# Antibody Fv design against a Burkholderiales DUF3293 domain-containing protein

Target sequence: MNVLPPALLRAYEETEYHVGGDTPLVLRIGQHSAALKALHQRYAVACSAVLTAANPHSQLHDPASNALRQRGLAHDIAALGLPCVDARGQHPANGWPAEASFWVPGIDIQMARQLGMRWEQNAFVFCGADAVARLVLPGCGKPGSKA

Starting Fv, with the heavy chain (HC) and light chain (LC) each numbered sequentially: VH: QVQLVQSGAEVKKPGSSVKVSCKASGYTFTLFSMHWVRQAPGQGLEWIGYIYPSVGIIEYNQKFKDKATITADESTNTAYMELSSLRSEDTAVYYCARNERFRLYWGQGTLVTVSS VL: DIQMTQSPSTLSASVGDRVTITCSASSSVFLLHWYQQKPGKAPKLLIYTASNLQSGVPARFSGSGSGTEFTLTISSLQPDDFATYYCHQVNSSLWTFGQGTKVEVK

This is the structural model for those sequences.
């Protein structure tokens, strides 16, 4: 079972997840989003995730390295045949650079976990049918583990 | 229902160019990637590249990066692939394709014949 | 870049035969799919993510494998199964198709 340092976990929990596209919204961990529920209904999906390949292991990388990683993640999402919307993670206060991400409607939690592990991420955001954004730690590998 | 309708067959001379279109309907065009694949006579399938409009990404197979140019017109839900400096070995059926999860949707194919 | 090699390139078989087609990758594959193609038609998905049977595909088709080695099996070949079969891999770098396996009547 992976355990993140408490300060890092808090930073993830405080981060705002901005979903772009033609209907922009902001997700906050642990909070219901009516806007997200409407988007799930609009796209006829029951769940979604915010994923990134940037800054593996929560360690800053240069922008060119992160751009290559993000292109690779987009390629994986394309191979899955899933829709993909630009997103970003932005902590409101701690000075960490905004982190390019993708909002992926229709991805199930097991595939999202596989992508998180593949791209060496400490955490990703999963949104289930209740439209509540939750952190998921991909390395916490018990079958049936959930946000 | 998803439909991908491609432009008609083309006969071209060596050294010229061709632009193949793929008009999409039945889904939200910009949210999904659109791929181009070719099949030369009696040969296997070759992936050329894709465009992912919502995230602004275009990727090419290295073999085709100086041969093909992939674009999209979001106002008409149409993807394009232009082939330049045509040679006889570029004779093939060119497909646009996209998947939705694990369902693959192909255009009907566009035969491009390069001959003198 | 990942290289995909299918084996065999051509296979002669009779109705009722068990047919096995392999696909080898030069490095680990993220997703692997199997397609069937008949002349003049676009490819049709049979197996997705190595082992999952696509809806509407007969149960005689199965897939197995992981990492770099993958297998498509037809347990009892039927007349409708004479076709060319392709593996299709995705990795962060490129989509790659195998070169195809043509299954012909003996």
């Amino acid at each position: 079972m992976n355990v993140l340092p408490p300060a890092l976990l808090r930073a993830y929990e405080e981060t705002e997840y901005h979903v772009g596209g033609d209907t922009p919204l902001v997700l906050r961990i642990g909070q219901h989003s009516a806007a997200l529920k409407a988007l799930h209904q609009r796209y006829a999906v029951a769940c979604s995730a915010v994923l990134t390949a940037a800054n593996p292991h929560s360690q800053l990388h240069d922008p060119a390295s992160n751009a290559l990683r993000q292109r690779g993640l987009a390629h994986d999402i394309a191979a899955l045949g899933l829709p993909c919307v630009d997103a970003r993670g932005q902590h409101p206060a701690n000075g960490w650079p905004a982190e390019a991400s993708f909002w992926v409607p229709g991805i199930d939690i097991q595939m999202a976990r596989q992508l998180g592990m593949r791209w060496e991420q400490n955490a990703f955001v999963f949104c289930g049918a209740d439209a509540v954004a939750r952190l998921v730690l991909p390395g916490c590998g018990k079958p049936g583990s959930k946000a | 229902q998803v439909q991908l309708v491609q432009s008609g067959a083309e006969v071209k001379k060596p050294g010229s160019s061709v632009k193949v279109s793929c008009k999409a309907s039945g889904y939200t065009f910009t949210l999904f990637s659109m791929h181009w694949v070719r099949q030369a006579p009696g040969q296997g399938l070759e992936w050329i590249g894709y465009i992912y409009p919502s995230v602004g990404i275009i990727e090419y197979n290295q073999k085709f990066k100086d041969k093909a140019t992939i674009t999209a017109d979001e106002s008409t839900n149409t993807a394009y692939m232009e082939l330049s400096s045509l040679r006889s070995e570029d004779t093939a059926v060119y497909y646009c394709a996209r998947n939705e999860r694990f369902r693959l949707y192909w255009g009907q194919g566009t035969l491009v014949t390069v001959s003198s | 870049d990942i290289q995909m090699t299918q084996s065999p390139s051509t296979l002669s078989a009779s109705v009722g035969d068990r047919v096995t087609i392999t696909c080898s990758a030069s490095s680990s594959v993220f997703l692997l799919h199997w397609y069937q193609q008949k002349p003049g038609k676009a490819p049709k998905l049979l197996i997705y993510t190595a082992s999952n049977l696509q809806s509407g595909v007969p149960a005689r088709f199965s897939g197995s494998g992981s990492g770099t080695e993958f297998t498509l099996t037809i347990s009892s070949l039927q007349p409708d199964d004479f076709a060319t079969y392709y593996c299709h891999q995705v990795n962060s770098s490129l989509w790659t198709f195998g070169q195809g396996t043509k299954v012909e009547v003996k």

All structures and binding effects here are computed, and none has been tested experimentally.

## The light chain and CDR-H3

Round 1 combines LC H33R and LC S92L. LC His33 has no steady target contact, while LC Ser92 rests against target Gly72 and Trp119. The pair is computed to be unfavorable. No reliable pose emerges, so neither contacts nor individual effects can be assigned.

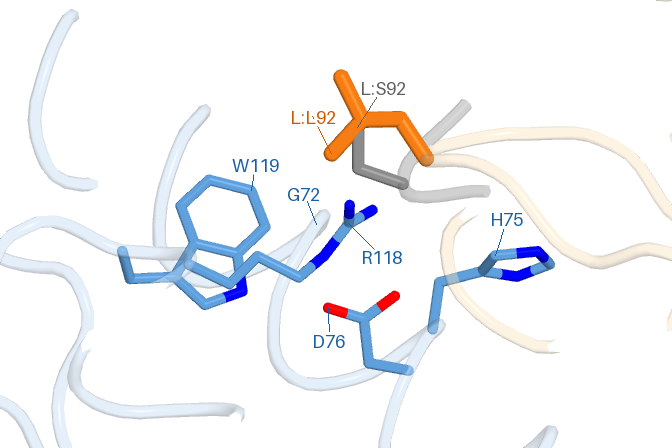
LC S92L near target Gly72 and Trp119, with the old side chain gray, the new one orange and target residues blue. Dashes in these pictures mark polar contacts in a single prediction; the discussion ignores those that don't recur across predictions.

Round 2 tests HC R101F, at an arginine whose backbone hydrogen-bonds to that of target Leu80 and Gly81. The modelled interface is essentially unchanged, and the parent stays. Phenylalanine keeps the Gly81 bond and packs against target Leu82, suggesting that the main chain matters more here than the charge.

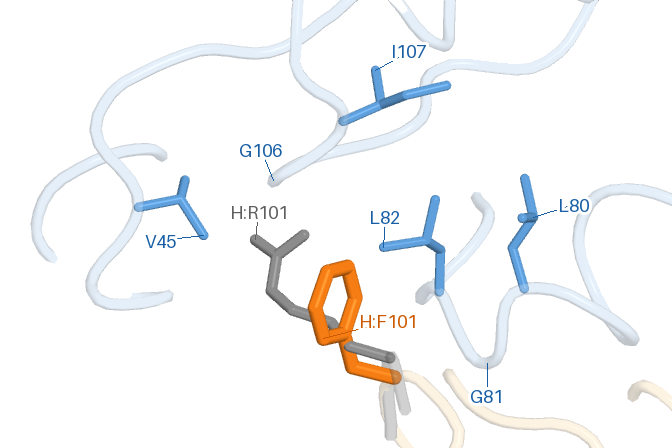
HC R101F with target Leu80, Gly81 and Leu82.

In round 3, LC W95Y replaces a tryptophan that only grazes target His75 and Ala79. The modelled interface improves, and this design becomes the parent. Tyrosine packs against both residues and hydrogen-bonds to their backbone. Its smaller, hydroxyl-bearing ring probably fits this helix more closely.

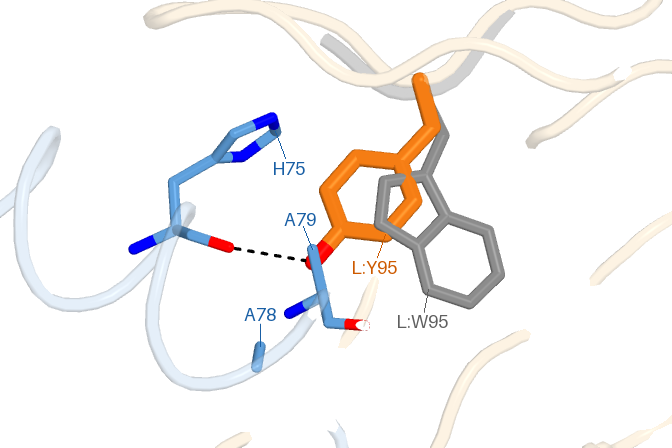
LC W95Y with target His75, Ala78 and Ala79.

## CDR-H1 and CDR-H2

Round 4 makes HC L31E. The leucine lies against target Tyr43 and Pro83, with a main-chain hydrogen bond to target Cys84. The modelled interface deteriorates sharply. Glutamate hydrogen-bonds to Tyr43 but loses Pro83, and the new bond probably cannot repay the cost of placing a charge on a nonpolar patch.

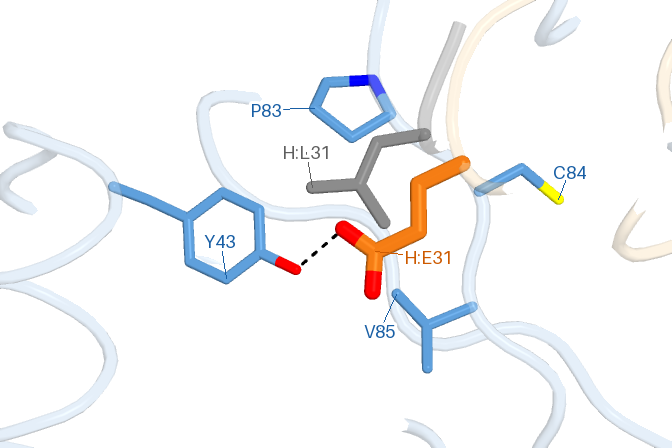
HC L31E with target Tyr43, Pro83 and Cys84.

Round 5 pairs HC L31Y, at that same leucine, with HC S54W, whose serine hydrogen-bonds to the target Cys84 backbone. Together they are computed to be strongly unfavorable. HC Tyr31 hydrogen-bonds to target Tyr43 and HC Trp54 reaches target Gly21 and Val85, but both positions lose their Cys84 bonds. The rings may crowd this loop, though their effects cannot be separated.

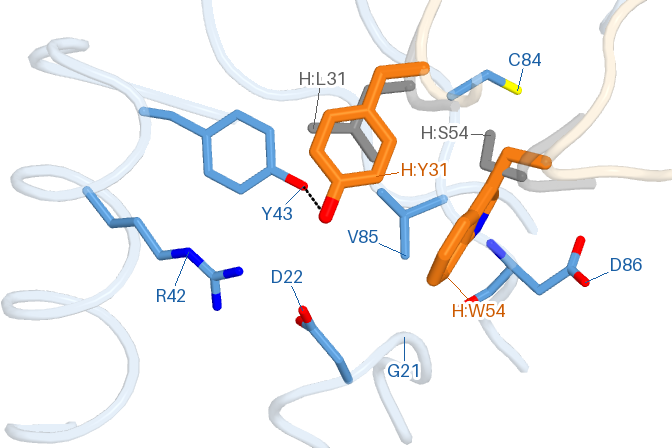
HC L31Y and HC S54W with target Gly21, Tyr43, Cys84 and Val85.

HC Y50M, in round 6, replaces a tyrosine that packs on target His75 and Ala78 and hydrogen-bonds to the His75 backbone. The computed effect is neutral, so the parent is retained. Methionine preserves the packing without the bond, which suggests that covering the helix is the main job here.

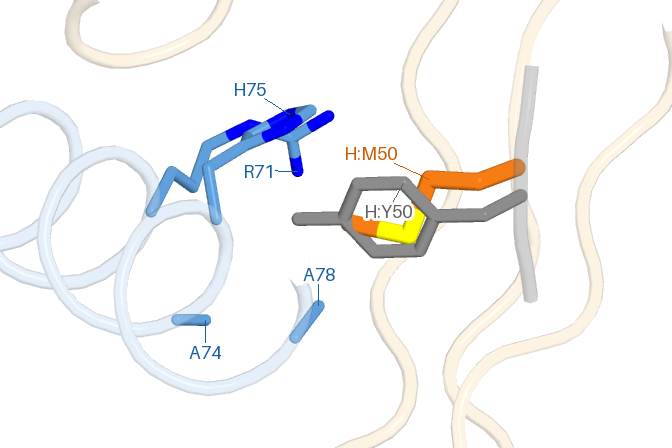
HC Y50M with target His75 and Ala78.

## The target surface from His75 to Cys84

Round 7 introduces HC F102Y and LC S93G. HC Phe102 sits against target Leu80, and LC Ser93 just brushes target His75. The combination is computed to be favorable, and both mutations carry forward. HC Tyr102 keeps the packing and adds a main-chain hydrogen bond with Leu80, while LC Gly93 remains marginal. Elsewhere, LC Asn91 gains a hydrogen bond to target Arg118. The loops may settle better, but neither mutation can be credited alone.

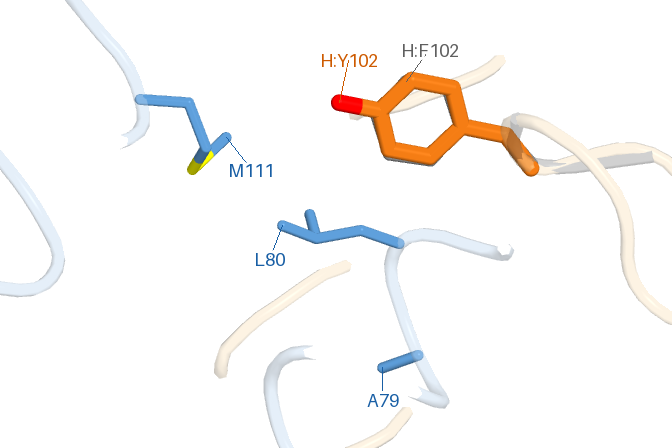
HC F102Y with target Ala79, Leu80 and Met111.

Round 8 tries HC S54D at the serine bonded to the target Cys84 backbone. A large deterioration of the modelled interface follows. Aspartate loses that bond and only skims target Cys84, Val85 and Asp86. A small, neutral residue likely suits the spot better, particularly with acidic Asp86 nearby.

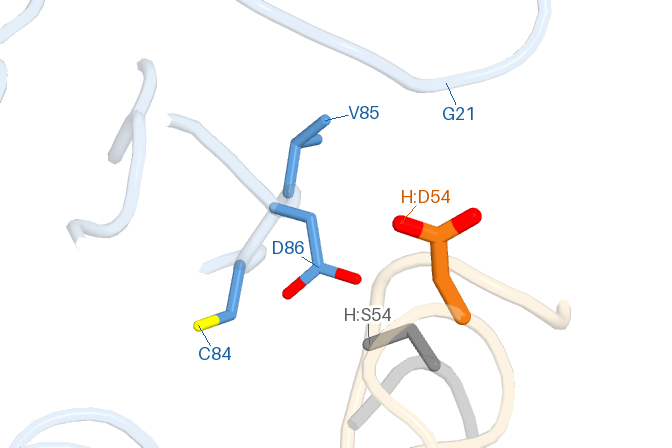
HC S54D with target Cys84, Val85 and Asp86.

In round 9, HC N99K replaces an asparagine that touches target Gly81 and hydrogen-bonds to the backbone of target Ala78 and Ala79. The mutation is computed to be unfavorable. Lysine lies against Ala79 and Gly81 without those bonds. The short amide is probably better placed to satisfy backbone groups at the end of the helix.

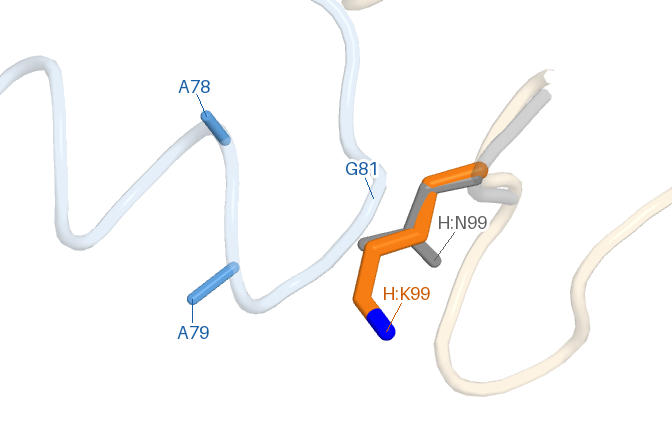
HC N99K with target Ala78, Ala79 and Gly81.

Round 10 applies LC V90M to a valine resting on target Ala79. The modelled interface deteriorates substantially. Methionine touches the same alanine, so the contacts do not explain the loss, although space may be tight.

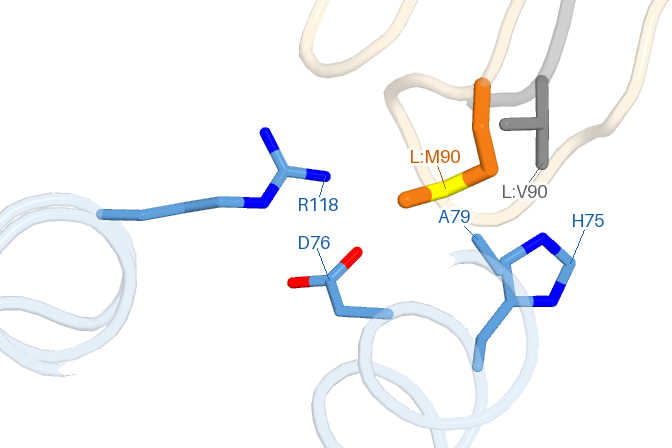
LC V90M with target His75, Asp76 and Ala79.

LC F30L, in round 11, alters a phenylalanine spanning target Asp76, Ala79, Leu115 and Arg118. This is computed to be highly unfavorable. Leucine retains only Asp76. Hydrophobicity alone appears insufficient, and a broad ring may be needed to reach across these helical surfaces.

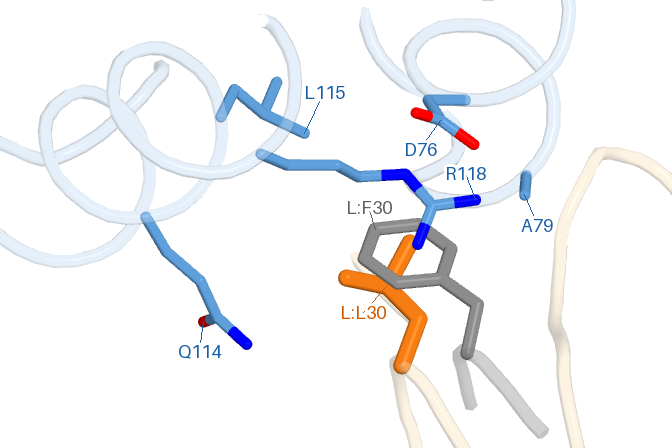
LC F30L with target Asp76, Ala79, Leu115 and Arg118.

## CDR-L3 and CDR-H2 along the His75 helix

Round 12 makes LC G93N, at a glycine in faint contact with target His75. The modelled interface deteriorates. Asparagine is just as peripheral, but LC Asn91 loses its bond to target Arg118, and HC Glu59 leaves His75. Other contacts form, so the cause is uncertain, though glycine's flexibility may help the loop.

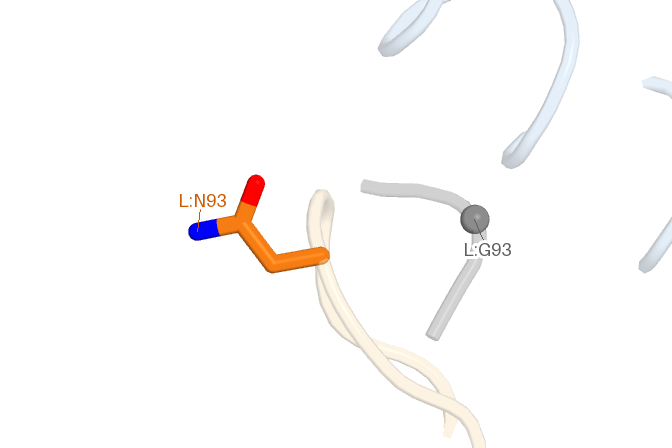
LC G93N, with the old binder overlaid on the new pose and no target residue close enough to draw.

In round 13, HC E59D shortens a glutamate that forms a salt bridge with target Arg71 and packs on target His75. The result is computed to be unfavorable. Aspartate keeps both interactions and adds a hydrogen bond to His75, so the contacts leave the decline unexplained.

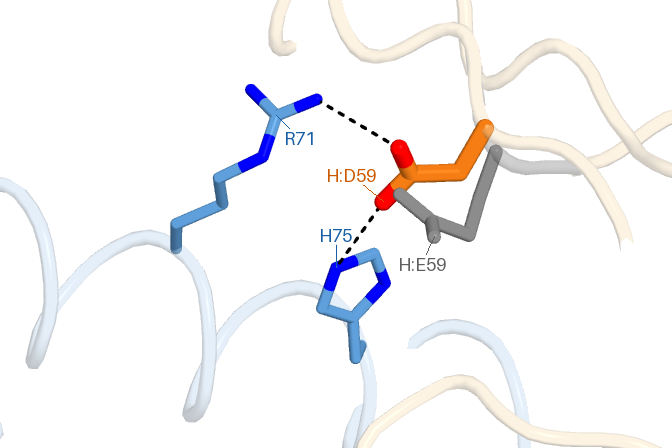
HC E59D with target Arg71 and His75.

Round 14 tests HC V55M, where valine packs against target Cys84 and Phe102. The modelled interface improves, giving a new parent. Methionine holds those contacts and extends to target Ala74. Fuller coverage of this nonpolar patch seems to outweigh the losses nearby, which include the bond from HC Ser54 to Cys84.

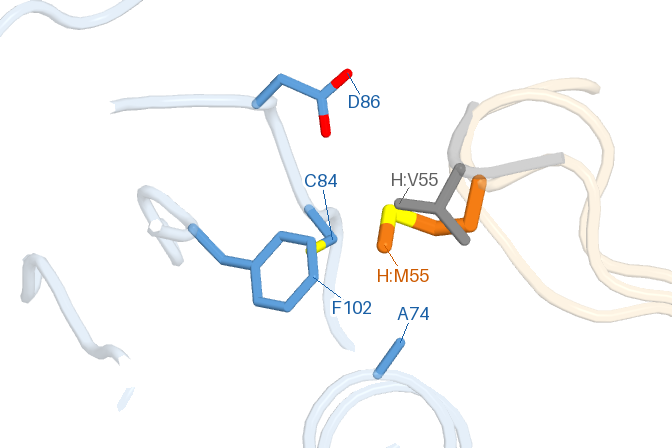
HC V55M with target Ala74, Cys84 and Phe102.

Round 15 combines HC Y50L and LC G93R. HC Tyr50 hydrogen-bonds to target His75 and packs on target Ala78, while LC Gly93 scarcely reaches His75. The modelled interface deteriorates markedly. Neither replacement holds a steady contact. Leucine may lack the reach of tyrosine or methionine, or arginine may disturb CDR-L3, and the pairing leaves this open.

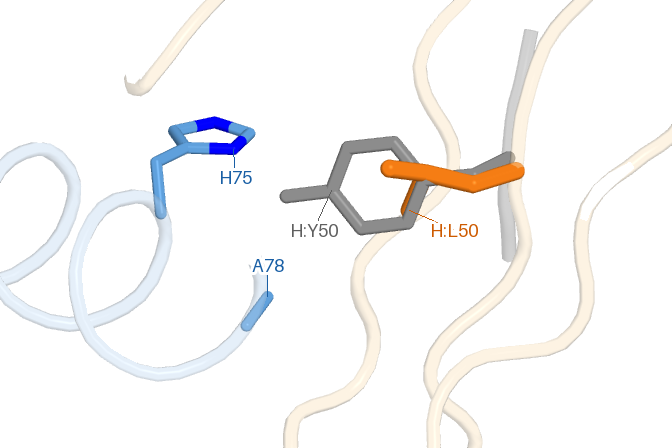
HC Y50L with target His75 and Ala78.

HC I57K, in round 16, replaces an isoleucine lying against target Ala74. The change is computed to be very unfavorable. Lysine forms a salt bridge with target Asp86 and packs on target Phe102, but both it and HC Met55 are now off Ala74. The ion pair probably does not compensate for the lost nonpolar packing.

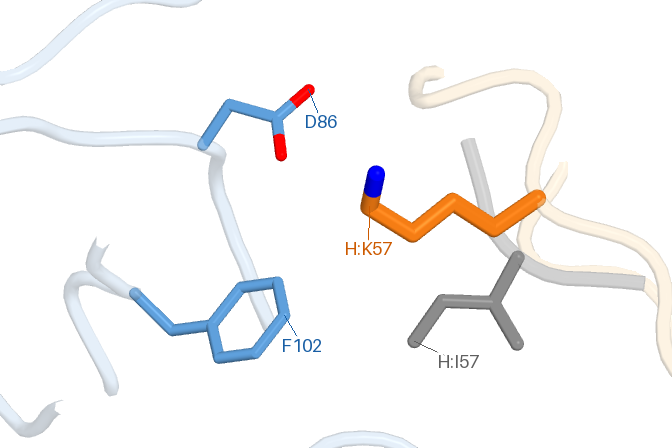
HC I57K with target Asp86 and Phe102, with the old binder overlaid on the new pose.

## The full complex

The best design comes from round 14 and carries HC V55M, HC F102Y, LC S93G and LC W95Y. Its interface is confidently modelled and computed to be far more favorable than the starting one.

Final Fv: VH: QVQLVQSGAEVKKPGSSVKVSCKASGYTFTLFSMHWVRQAPGQGLEWIGYIYPSMGIIEYNQKFKDKATITADESTNTAYMELSSLRSEDTAVYYCARNERYRLYWGQGTLVTVSS VL: DIQMTQSPSTLSASVGDRVTITCSASSSVFLLHWYQQKPGKAPKLLIYTASNLQSGVPARFSGSGSGTEFTLTISSLQPDDFATYYCHQVNSGLYTFGQGTKVEVK

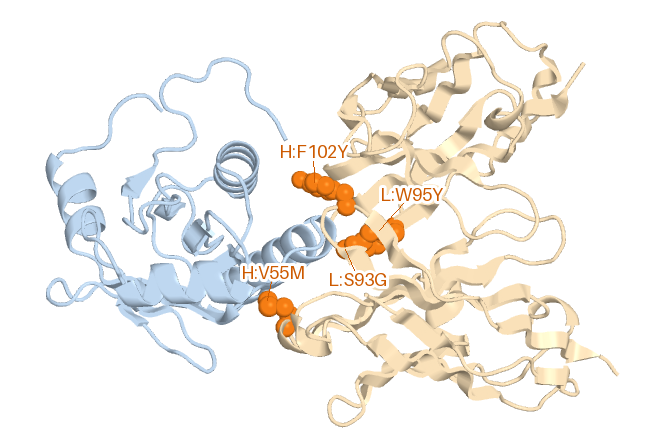
The final complex, with the target pale blue, the binder pale orange and side chains that differ from the start as orange spheres.

## What the target wants

The predictions favor close packing along the target helix from Ala74 to Leu80. Methionine at HC 55 and isoleucine at HC 57 cover Ala74, while tyrosine at HC 50, or methionine, covers His75 and Ala78. Target Ala79 suits a compact valine at LC 90 and tyrosine at LC 95. Phenylalanine at LC 30 bridges to target Leu115 and Arg118, and leucine at HC 31 suits target Tyr43 and Pro83.

Where the helix gives way to a loop, the models favor hydrogen bonds to the target backbone, made by asparagine at HC 99 and the main chain of HC 101 and HC Tyr102. They also prefer a small, neutral residue at HC 54, glutamate over aspartate at HC 59, and glycine over asparagine at LC 93.

The predictions argue against charges at HC 31, 54, 57 and 99, a longer side chain at LC 90 and a smaller one at LC 30. In these models, an added hydrogen bond or salt bridge does not make up for giving up nonpolar packing.